Antibody Fv design against a Cytophagales antibiotic biosynthesis monooxygenase

The site on this antibiotic biosynthesis monooxygenase from Cytophagales posed a problem of mixed chemistry. Nonpolar side chains lay among lysines and glutamates, next to a strand with backbone groups available for hydrogen bonding. A binder had to cover the greasy surface while accommodating the charges around it. All structures and outcomes described here were predicted by a model, and none was tested experimentally.

Target sequence: MSIQVFTVASLEAKEGKLEELKQILVGLAEKTRQEKGNIEYLIIEDPSKPHSLFSIEKWENEEAESKHWKTPHLKDTLAKAEGLLAGEPTMHINKGNLLF

Starting Fv: VH: QVQLVQSGAEVKKPGASVKVSCKASGYQLILGGISWVRQAPGQGIEWMGWIIINLGDTNYAQKVQGRVTMTTDRSTSTAYMDLRSLRSDDTAVYYCARTTGFDFKRGNFTNPMDVWGQGTTVTVSS VL: DVVMTQSPLSLPVTLGQPASISCRSSQSLLDSDGINWLNWFQQRPGQSPRRLIYKASNRSSGVPDRFSGSGSGTDFTLKISRVEAEDVGFYYCMQNLQNPLTFGGGTKVEIK

Computed backbone of the complex, before any changes:
């Protein structure tokens, strides 16, 4: 069984910047879903955290997830998000075998 | 809570290499990096370079350019500094320090060296 | 490279009295957004450095309010309003306006 990668990222927008951040992240997701080895790339909002956006990601393996970080569209997104964020964006990565 | 734990002391001969590790715990910042500095005995602090953890992009001080490689293993939250072709004047305490908030416009971090490792003594003698 | 010059190199102090350390840069550290990219670090004997101040005047978390930073452009000051025994050690300024990051030569603070 291959080791898959599951990532949750969290980004908080500055006051008045949420819609711009949404558009940037949706654009990232559209390009990321075209990458070899991306199984899933979701952008979600949680109504209980009205200024935050989250990515829910699934990658076929470590190589695919690592290559994602080298792509122009990720680097462009991080640069565009600069000035839109209220704090440091965070992520949590788990690696493992999918059980079902 | 961020903590940085470095590998143990090393004694090396001139011409050898040393690889110092720096393990972060409680650290999951997307725009985070690690700066590496060194302090020779009785001397001030000299910056060696930084690495952006998730991107792998680096910037090295000119004095060590060509001899140093900084890497990360994101799966273990560990950064490495590999210094090759060691000389006696490389004898120093080597520190890693957390650096956050990479600013693509300036090409530098907005929050430098806010948490430090305990230091790794590297002694280069013949 | 930005050269950072500290004064004094050695600063004997009396407990309970103020202390002041100067840092001068070879070029302005003030950016177009009005931010001074100047930091101060403390290194107690036998310990790793600890950041005290970032962006010239912001105290890092957990740093006592007796430490303050001031200045802009090329001239910066670290002040300790009332020196305590635990303040003994070396103090360094550092600029992160541009690469390479550069430190001042350090100031030794010691009790008279």
């Amino acid at each position: 069984m291959s080791i898959q990668v599951f990532t949750v990222a969290s980004l908080e927008a500055k006051e008045g910047k949420l819609e711009e951040l949404k558009q940037i992240l949706v654009g990232l997701a559209e390009k990321t879903r075209q990458e070899k080895g991306n199984i899933e790339y979701l952008i979600i909002e949680d109504p209980s955290k009205p200024h935050s956006l989250f990515s829910i990601e699934k990658w076929e393996n470590e190589e695919a997830e690592s290559k994602h970080w080298k792509t122009p569209h990720l680097k462009d997104t991080l640069a565009k998000a600069e000035g839109l964020l209220a704090g440091e964006p965070t992520m949590h990565i788990n690696k493992g075998n999918l059980l079902f | 809570q961020v903590q940085l734990v470095q590998s143990g002391a090393e004694v090396k001969k001139p011409g050898a290499s040393v690889k110092v590790s720096c393990k972060a715990s409680g650290y999951q910042l997307i725009l985070g990096g690690i700066s590496w500095v060194r302090q020779a005995p009785g001397q001030g602090i000299e910056w060696m370079g930084w690495i952006i953890i998730n991107l792998g992009d680096t910037n090295y001080a000119q004095k060590v350019q060509g001899r140093v490689t900084m890497t990360t293993d994101r799966s273990t939250s560990t950064a490495y500094m590999d210094l090759r072709s060691l000389r006696s004047d490389d004898t120093a305490v080597y520190y890693c320090a957390r650096t956050t908030g990479f600013d693509f416009k300036r090409g530098n971090f907005t929050n430098p060296m806010d948490v430090w490792g305990q230091g790794t003594t590297v002694t280069v003698s013949s | 490279d930005v050269v950072m010059t500290q004064s004094p190199l050695s600063l004997p102090v009396t407990l309970g009295q103020p202390a002041s350390i100067s840092c001068r840069s070879s070029q302005s550290l003030l950016d177009s957004d009005g931010i001074n990219w100047l930091n101060w670090f403390q290194q107690r004997p036998g310990q790793s450095p600890r950041r005290l101040i970032y962006k010239a005047s912001n105290r890092s978390s957990g740093v006592p309010d007796r430490f303050s930073g001031s200045g802009s452009g090329t001239d910066f000051t670290l002040k300790i309003s009332r020196v305590e025994a635990e303040d003994v050690g070396f103090y360094y300024c550092m600029q992160n306006l541009q690469n390479p990051l550069t430190f001042g030569g350090g100031t030794k603070v010691e009790i008279k």

Binder residues are prefixed with their chain, HC for heavy and LC for light, and numbered sequentially along it rather than by an antibody scheme. Residues without a prefix belong to the target. Each variant was made from, and compared with, the best design up to that point, called the template.

The starting interface came from the HC, with no LC contacts. In CDR-H1, HC Q28 and HC I30 formed backbone hydrogen bonds with M91 and P89, while HC I30 and HC L31 between them covered W69, L78 and P89 to M91. CDR-H2 met the helical residues W69, K70 and K75, and CDR-H3 reached L78, A79 and the loop glutamates E82 and E88. From the framework, HC R74 formed a salt bridge with E65.

The pair HC D57W and HC K105H gave a much poorer predicted binder. In the template, HC D57 in CDR-H2 formed a salt bridge with K75, and HC K105 in CDR-H3 only grazed E82. The variant could not be placed on the target with confidence, so its contacts were unknown. Tryptophan cannot replace a carboxylate in a salt bridge, which may have mattered, but the two edits were not separated.

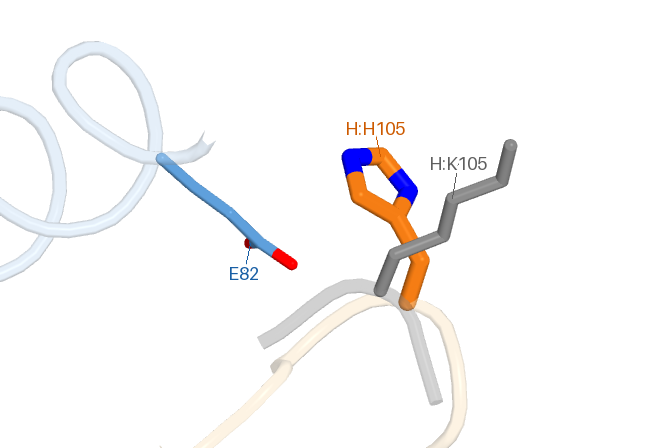
HC K105H near E82, with the variant laid onto the template's pose; in the close-ups the old side chain is gray, the new one orange and the target's residues blue. Throughout, dashed lines are the polar contacts of just the one model drawn; the text goes by what most predictions agree on, which may be fewer bonds.

With HC L29N in CDR-H1, the modelled interaction got weaker. The leucine had rested against E88, and the asparagine kept that contact and added a hydrogen bond to it. The contacts therefore did not explain the decline, though they showed that an extra hydrogen bond need not improve a design.

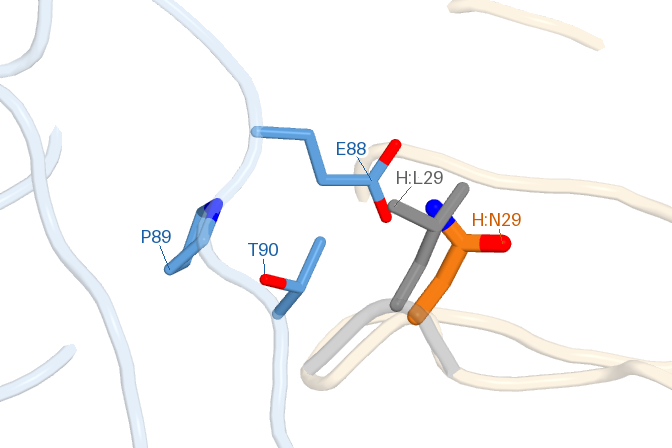
HC L29N beside E88, P89 and T90.

Combining HC L55Y with HC F104R was predicted to be very damaging. HC L55 in CDR-H2 had packed against W69 and K75 and made a backbone hydrogen bond to K70. HC F104 in CDR-H3 had covered L78 and A79, with its backbone bonded to E82. No reliable pose emerged. A bulkier residue at the first position or a charge facing nonpolar surface at the second could have been responsible.

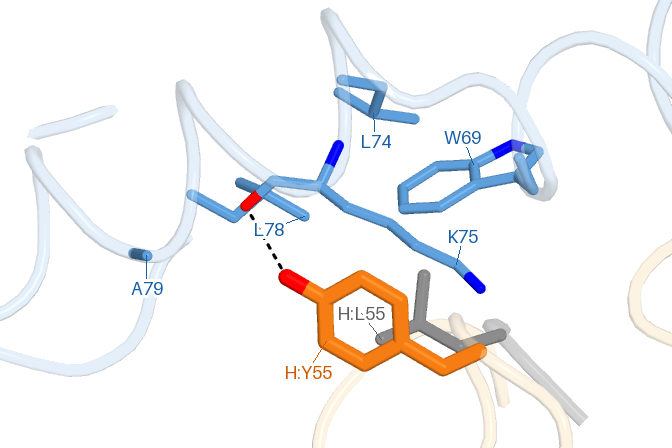
HC L55Y with W69, L74, K75, L78 and A79.

HC T100I and HC K105S, both in CDR-H3, together made a better predicted binder. Isoleucine traded the threonine's hydrogen bond to E88 for packing against the same residue. Serine hydrogen-bonded to E82 through both backbone and side chain, where lysine had scarcely reached it. Elsewhere, HC Q28 lost its hydrogen bond to H92 and HC L29 its packing on E88. A short hydroxyl plausibly suited E82 better than a long, flexible amine, although neither edit was tried alone. This variant became the template.

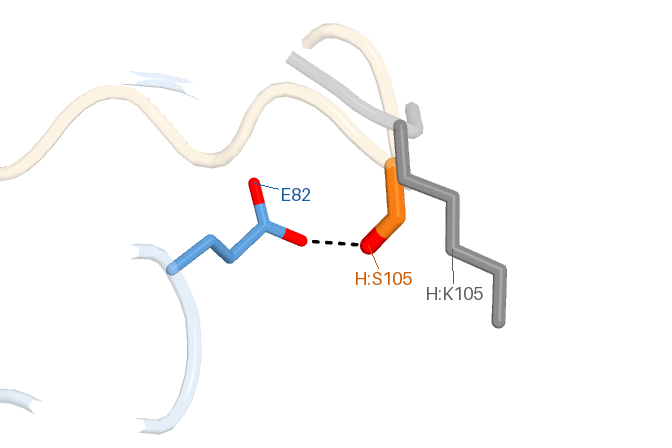
HC K105S next to E82.

On the new template, HC L29N was again predicted to bind worse. Here the leucine only brushed P89 and T90, whereas asparagine packed on E88. Hydrogen bonds also appeared from HC Q28 to H92 and from the backbone of HC L31 to E88. These gains gave no explanation for the result; leucine may have helped by supporting the shape of its own loop.

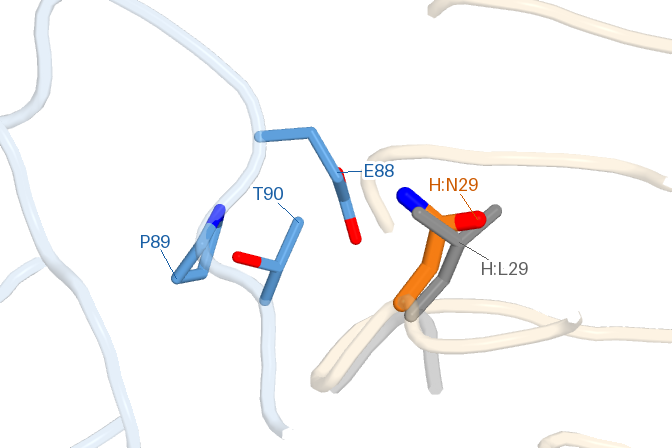
HC L29N on this template, with E88, P89 and T90.

The CDR-H3 edit HC G101Y weakened the modelled interaction. Glycine had made a backbone hydrogen bond to E88. Tyrosine packed against L85, G87 and E88 but lacked that bond. Glycine allows close approaches and backbone angles that are difficult for other residues, and the added surface apparently did not make up for losing it.

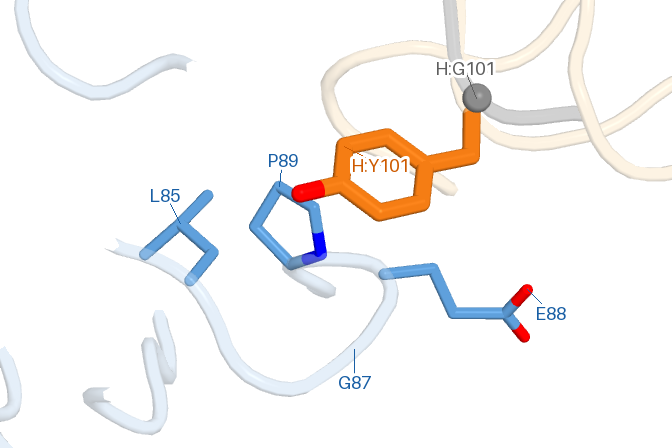
HC G101Y among L85, G87, E88 and P89.

A variant carrying HC L31V was predicted to bind far worse. The CDR-H1 leucine had packed on L78 and P89, and with valine the model found no convincing arrangement of the complex. Valine is also nonpolar, but it is shorter and branches next to the backbone. The size of the effect suggested that this position depended on shape as well as hydrophobicity.

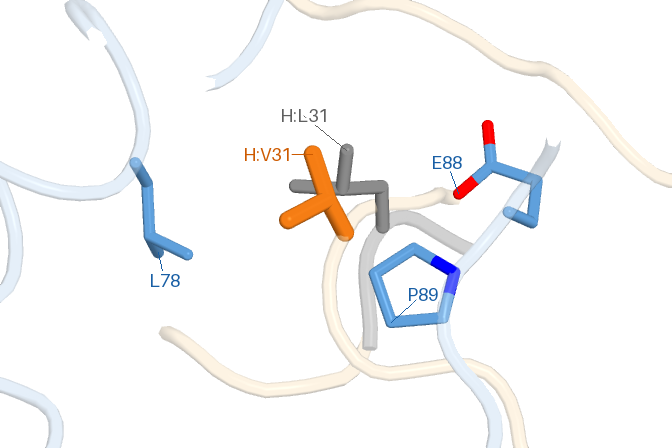
HC L31V with L78, E88 and P89.

HC D103S in CDR-H3 was predicted to be advantageous. Aspartate had put a negative charge close to E82, and serine made a hydrogen bond to that glutamate instead. As a lone edit, it was readily interpreted as exchanging a repulsion for a favorable polar contact. It was carried forward in the template, alongside HC T100I and HC K105S.

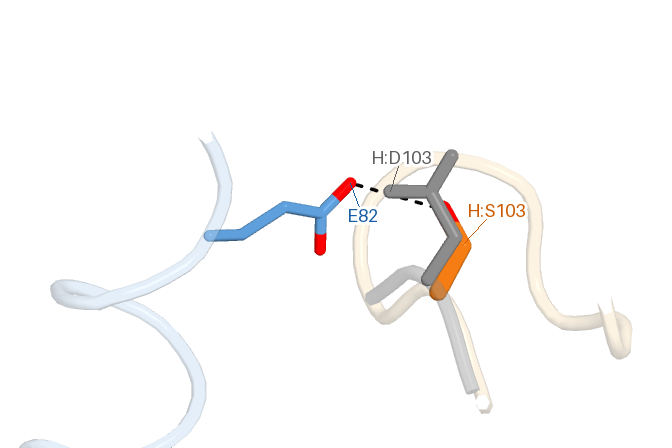
HC D103S beside E82.

When HC L55I was paired with HC S103D, the modelled interaction became much weaker. Isoleucine kept the backbone hydrogen bond to K70 but lost the leucine's packing on K75. Aspartate touched E82, bringing back the like-charge pairing in place of the serine's hydrogen bond. The preceding variant already argued against that aspartate, and the larger change here suggested that isoleucine's different branching cost something too.

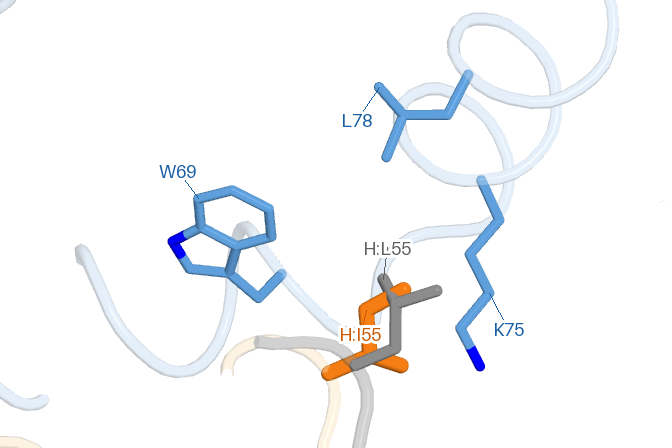
HC L55I near W69, K75 and L78.

HC L31W produced a far poorer predicted binder. Leucine packed on P89 in this template, and tryptophan spread over L78, L85 and P89. However, the neighboring HC I30 lost its backbone hydrogen bond with P89, and HC R74 no longer packed on W69. The large ring probably displaced the loop from the strand. With valine also unfavorable, the position appeared to need something close to leucine in size and shape.

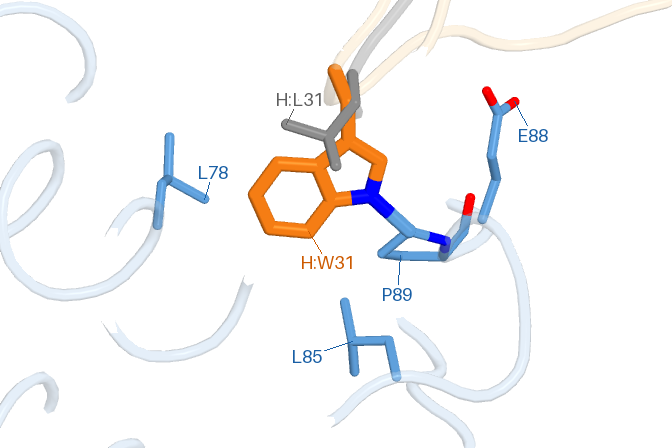
HC L31W with L78, L85, E88 and P89.

The modelled interaction got stronger with HC Q28N in CDR-H1 and HC N54Y in CDR-H2. Glutamine had packed on M91 and paired with its backbone. The shorter asparagine kept the backbone pairing, packed on T90, and added hydrogen bonds to the M91 backbone and to H92. Tyrosine extended the contact of HC position 54 from W69 alone to W69 and M91, both good partners for an aromatic ring. Either edit could have supplied the gain, and both entered the template.

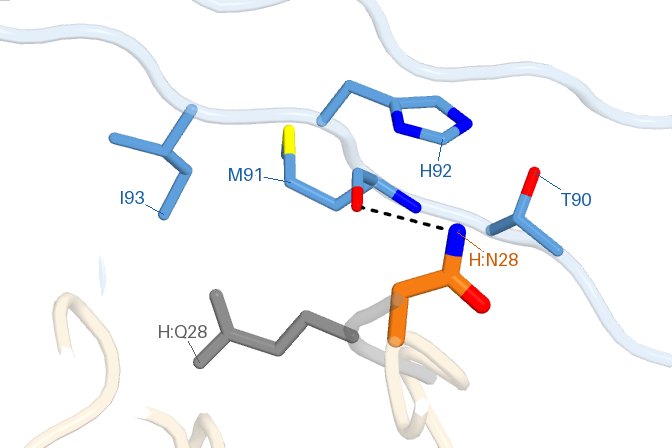
HC Q28N along T90, M91, H92 and I93.

HC Y54F was predicted to be tolerated, with essentially no change. Phenylalanine packed on W69 and M91 as tyrosine had, although HC R74 lost its contact with W69. The hydroxyl thus seemed dispensable, with the ring providing the packing. The template kept tyrosine.

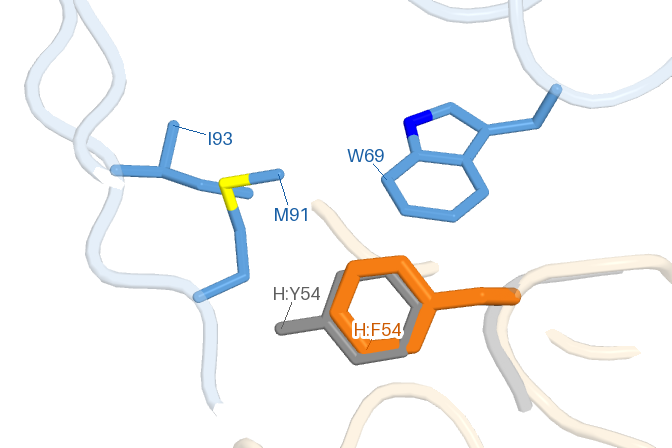
HC Y54F with W69, M91 and I93.

Introducing HC S103K and HC F104E led to much worse predicted binding. Lysine replaced the serine's hydrogen bond to E82 with a salt bridge, and glutamate packed on K75 and formed a second salt bridge there. Lost were the phenylalanine's packing on L78 and A79, its backbone hydrogen bond to E82, and the contact of HC I30 with L78. Exposed salt bridges compete with water, and these two probably could not repay the loss of nonpolar coverage.

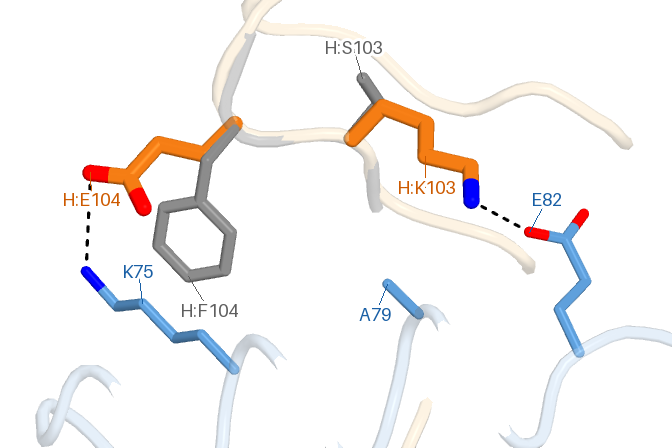
HC F104E and HC S103K with K75, A79 and E82, the old binder laid onto the new pose.

The adjacent CDR-H2 edits HC G56R and HC D57H were predicted to be strongly damaging. Glycine had made only marginal contact with K70, and arginine reached out to hydrogen-bond with S66. Histidine lay against K75 without the aspartate's salt bridge, and HC L55 lost its packing on that lysine. Removing an acid and adding a base near two target lysines was a likely cause, though replacing glycine may also have strained the loop.

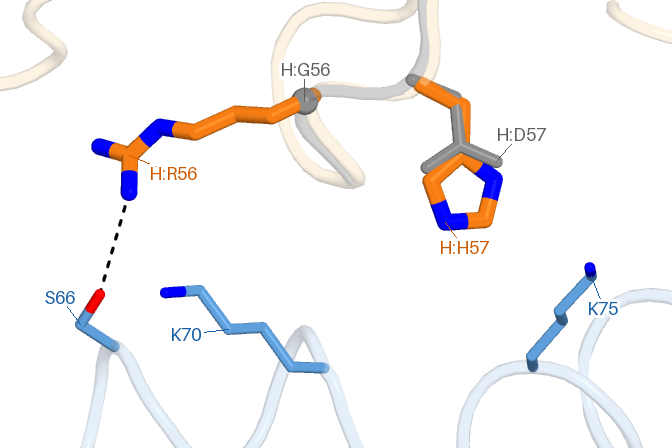
HC D57H and HC G56R with S66, K70 and K75.

HC S103Y together with HC S105K made a much poorer predicted binder. Tyrosine packed on E82 but did not reproduce the serine's hydrogen bond, and lysine retained only the backbone bond at its position. HC F104 gained some packing on E82. Both serine side-chain bonds to the glutamate were gone, which suggested that small, well-placed donors served it better than bulk or a nearby positive charge.

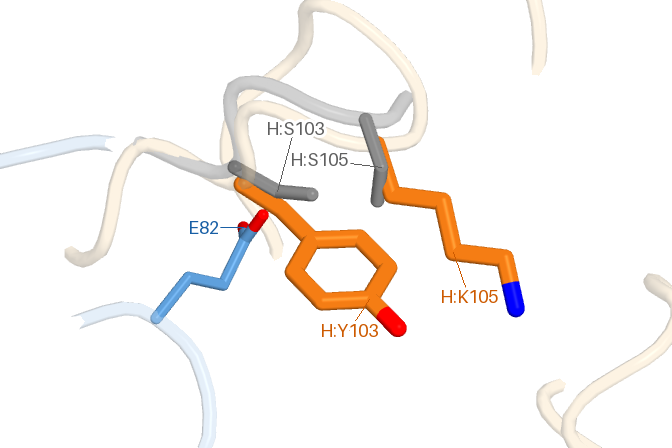
HC S105K and HC S103Y around E82.

The variant with HC L55G and HC F104L was predicted to bind considerably worse. Glycine barely reached W69 and K70, giving up the leucine's backbone hydrogen bond to K70 and its packing on K75 and L78. The new HC L104 kept the backbone bond to E82 and touched K75 and L78, but not A79. HC I30 also lost L78, HC R74 lost W69, and HC N28 lost one bond to the M91 backbone. Shrinking two nonpolar side chains at once seemed to loosen the wider interface.

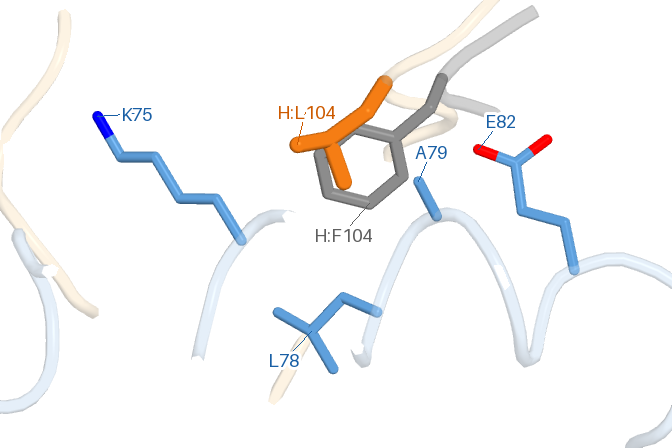
HC F104L with K75, L78, A79 and E82.

With HC L29R and HC L55D, the modelled interaction was far weaker. Arginine packed on E88 as leucine had, without forming a salt bridge. Aspartate touched K75 but lost the contacts with K70 and L78, and the salt bridge from HC D57 to K75 disappeared. HC Y54 moved from M91 to L78, HC N28 lost a bond to the M91 backbone, and HC G101 gained a backbone bond to E88. A second acid in CDR-H2 may have disturbed the loop's fit, but the arginine's share was unknown.

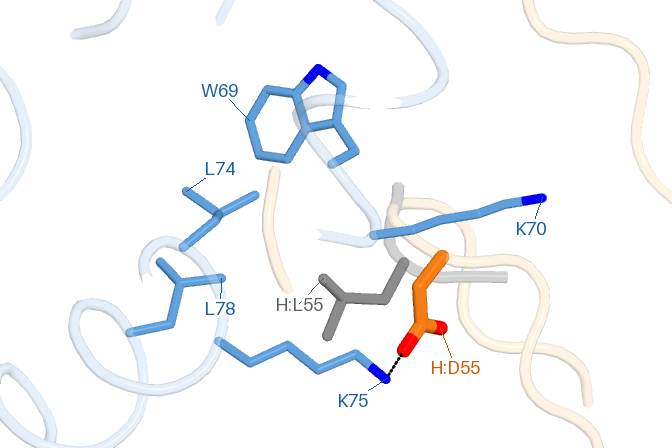
HC L55D with W69, K70, L74, K75 and L78.

The best design overall was the template carrying HC Q28N, HC N54Y, HC T100I, HC D103S and HC K105S. It was a far better predicted binder than the starting Fv, and its interface was modelled with confidence.

Final Fv: VH: QVQLVQSGAEVKKPGASVKVSCKASGYNLILGGISWVRQAPGQGIEWMGWIIIYLGDTNYAQKVQGRVTMTTDRSTSTAYMDLRSLRSDDTAVYYCARTIGFSFSRGNFTNPMDVWGQGTTVTVSS VL: DVVMTQSPLSLPVTLGQPASISCRSSQSLLDSDGINWLNWFQQRPGQSPRRLIYKASNRSSGVPDRFSGSGSGTDFTLKISRVEAEDVGFYYCMQNLQNPLTFGGGTKVEIK

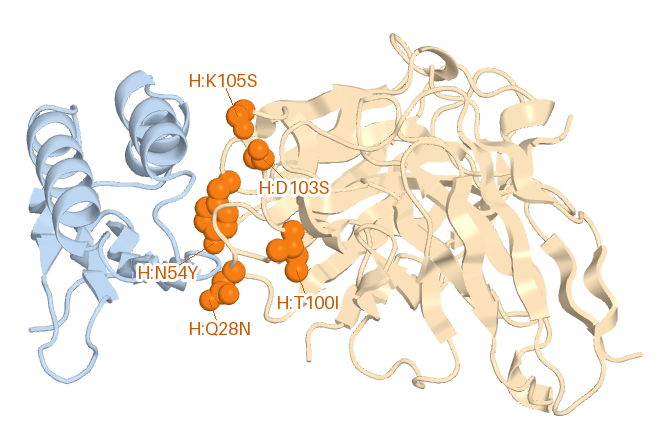
The whole final complex, with the target pale blue, the binder pale orange and the side chains that differ from the start as orange spheres.

The predictions favored a binder that covered W69, L78, A79, P89 and M91 with well-fitted nonpolar side chains. These were HC I30, leucines at HC 31 and HC 55, phenylalanine at HC 104 and an aromatic ring at HC 54, where tyrosine and phenylalanine did equally well. CDR-H1 held the strand through backbone bonds from HC N28 and HC I30. Around this core, the favored design offered serines at HC 103 and HC 105 to E82, aspartate at HC 57 to K75, arginine at HC 74 to E65, and isoleucine at HC 100 against E88. The preferences at HC 28, 54, 55, 57, 100, 104 and 105 rested largely on paired edits, and HC I30 and HC R74 were never varied.

The predictions argued against an acid beside E82, valine or tryptophan at HC 31, asparagine in place of leucine at HC 29, and tyrosine in place of glycine at HC 101. They also disfavored trading nonpolar packing for exposed charge pairs, or adding contacts at the expense of existing backbone hydrogen bonds.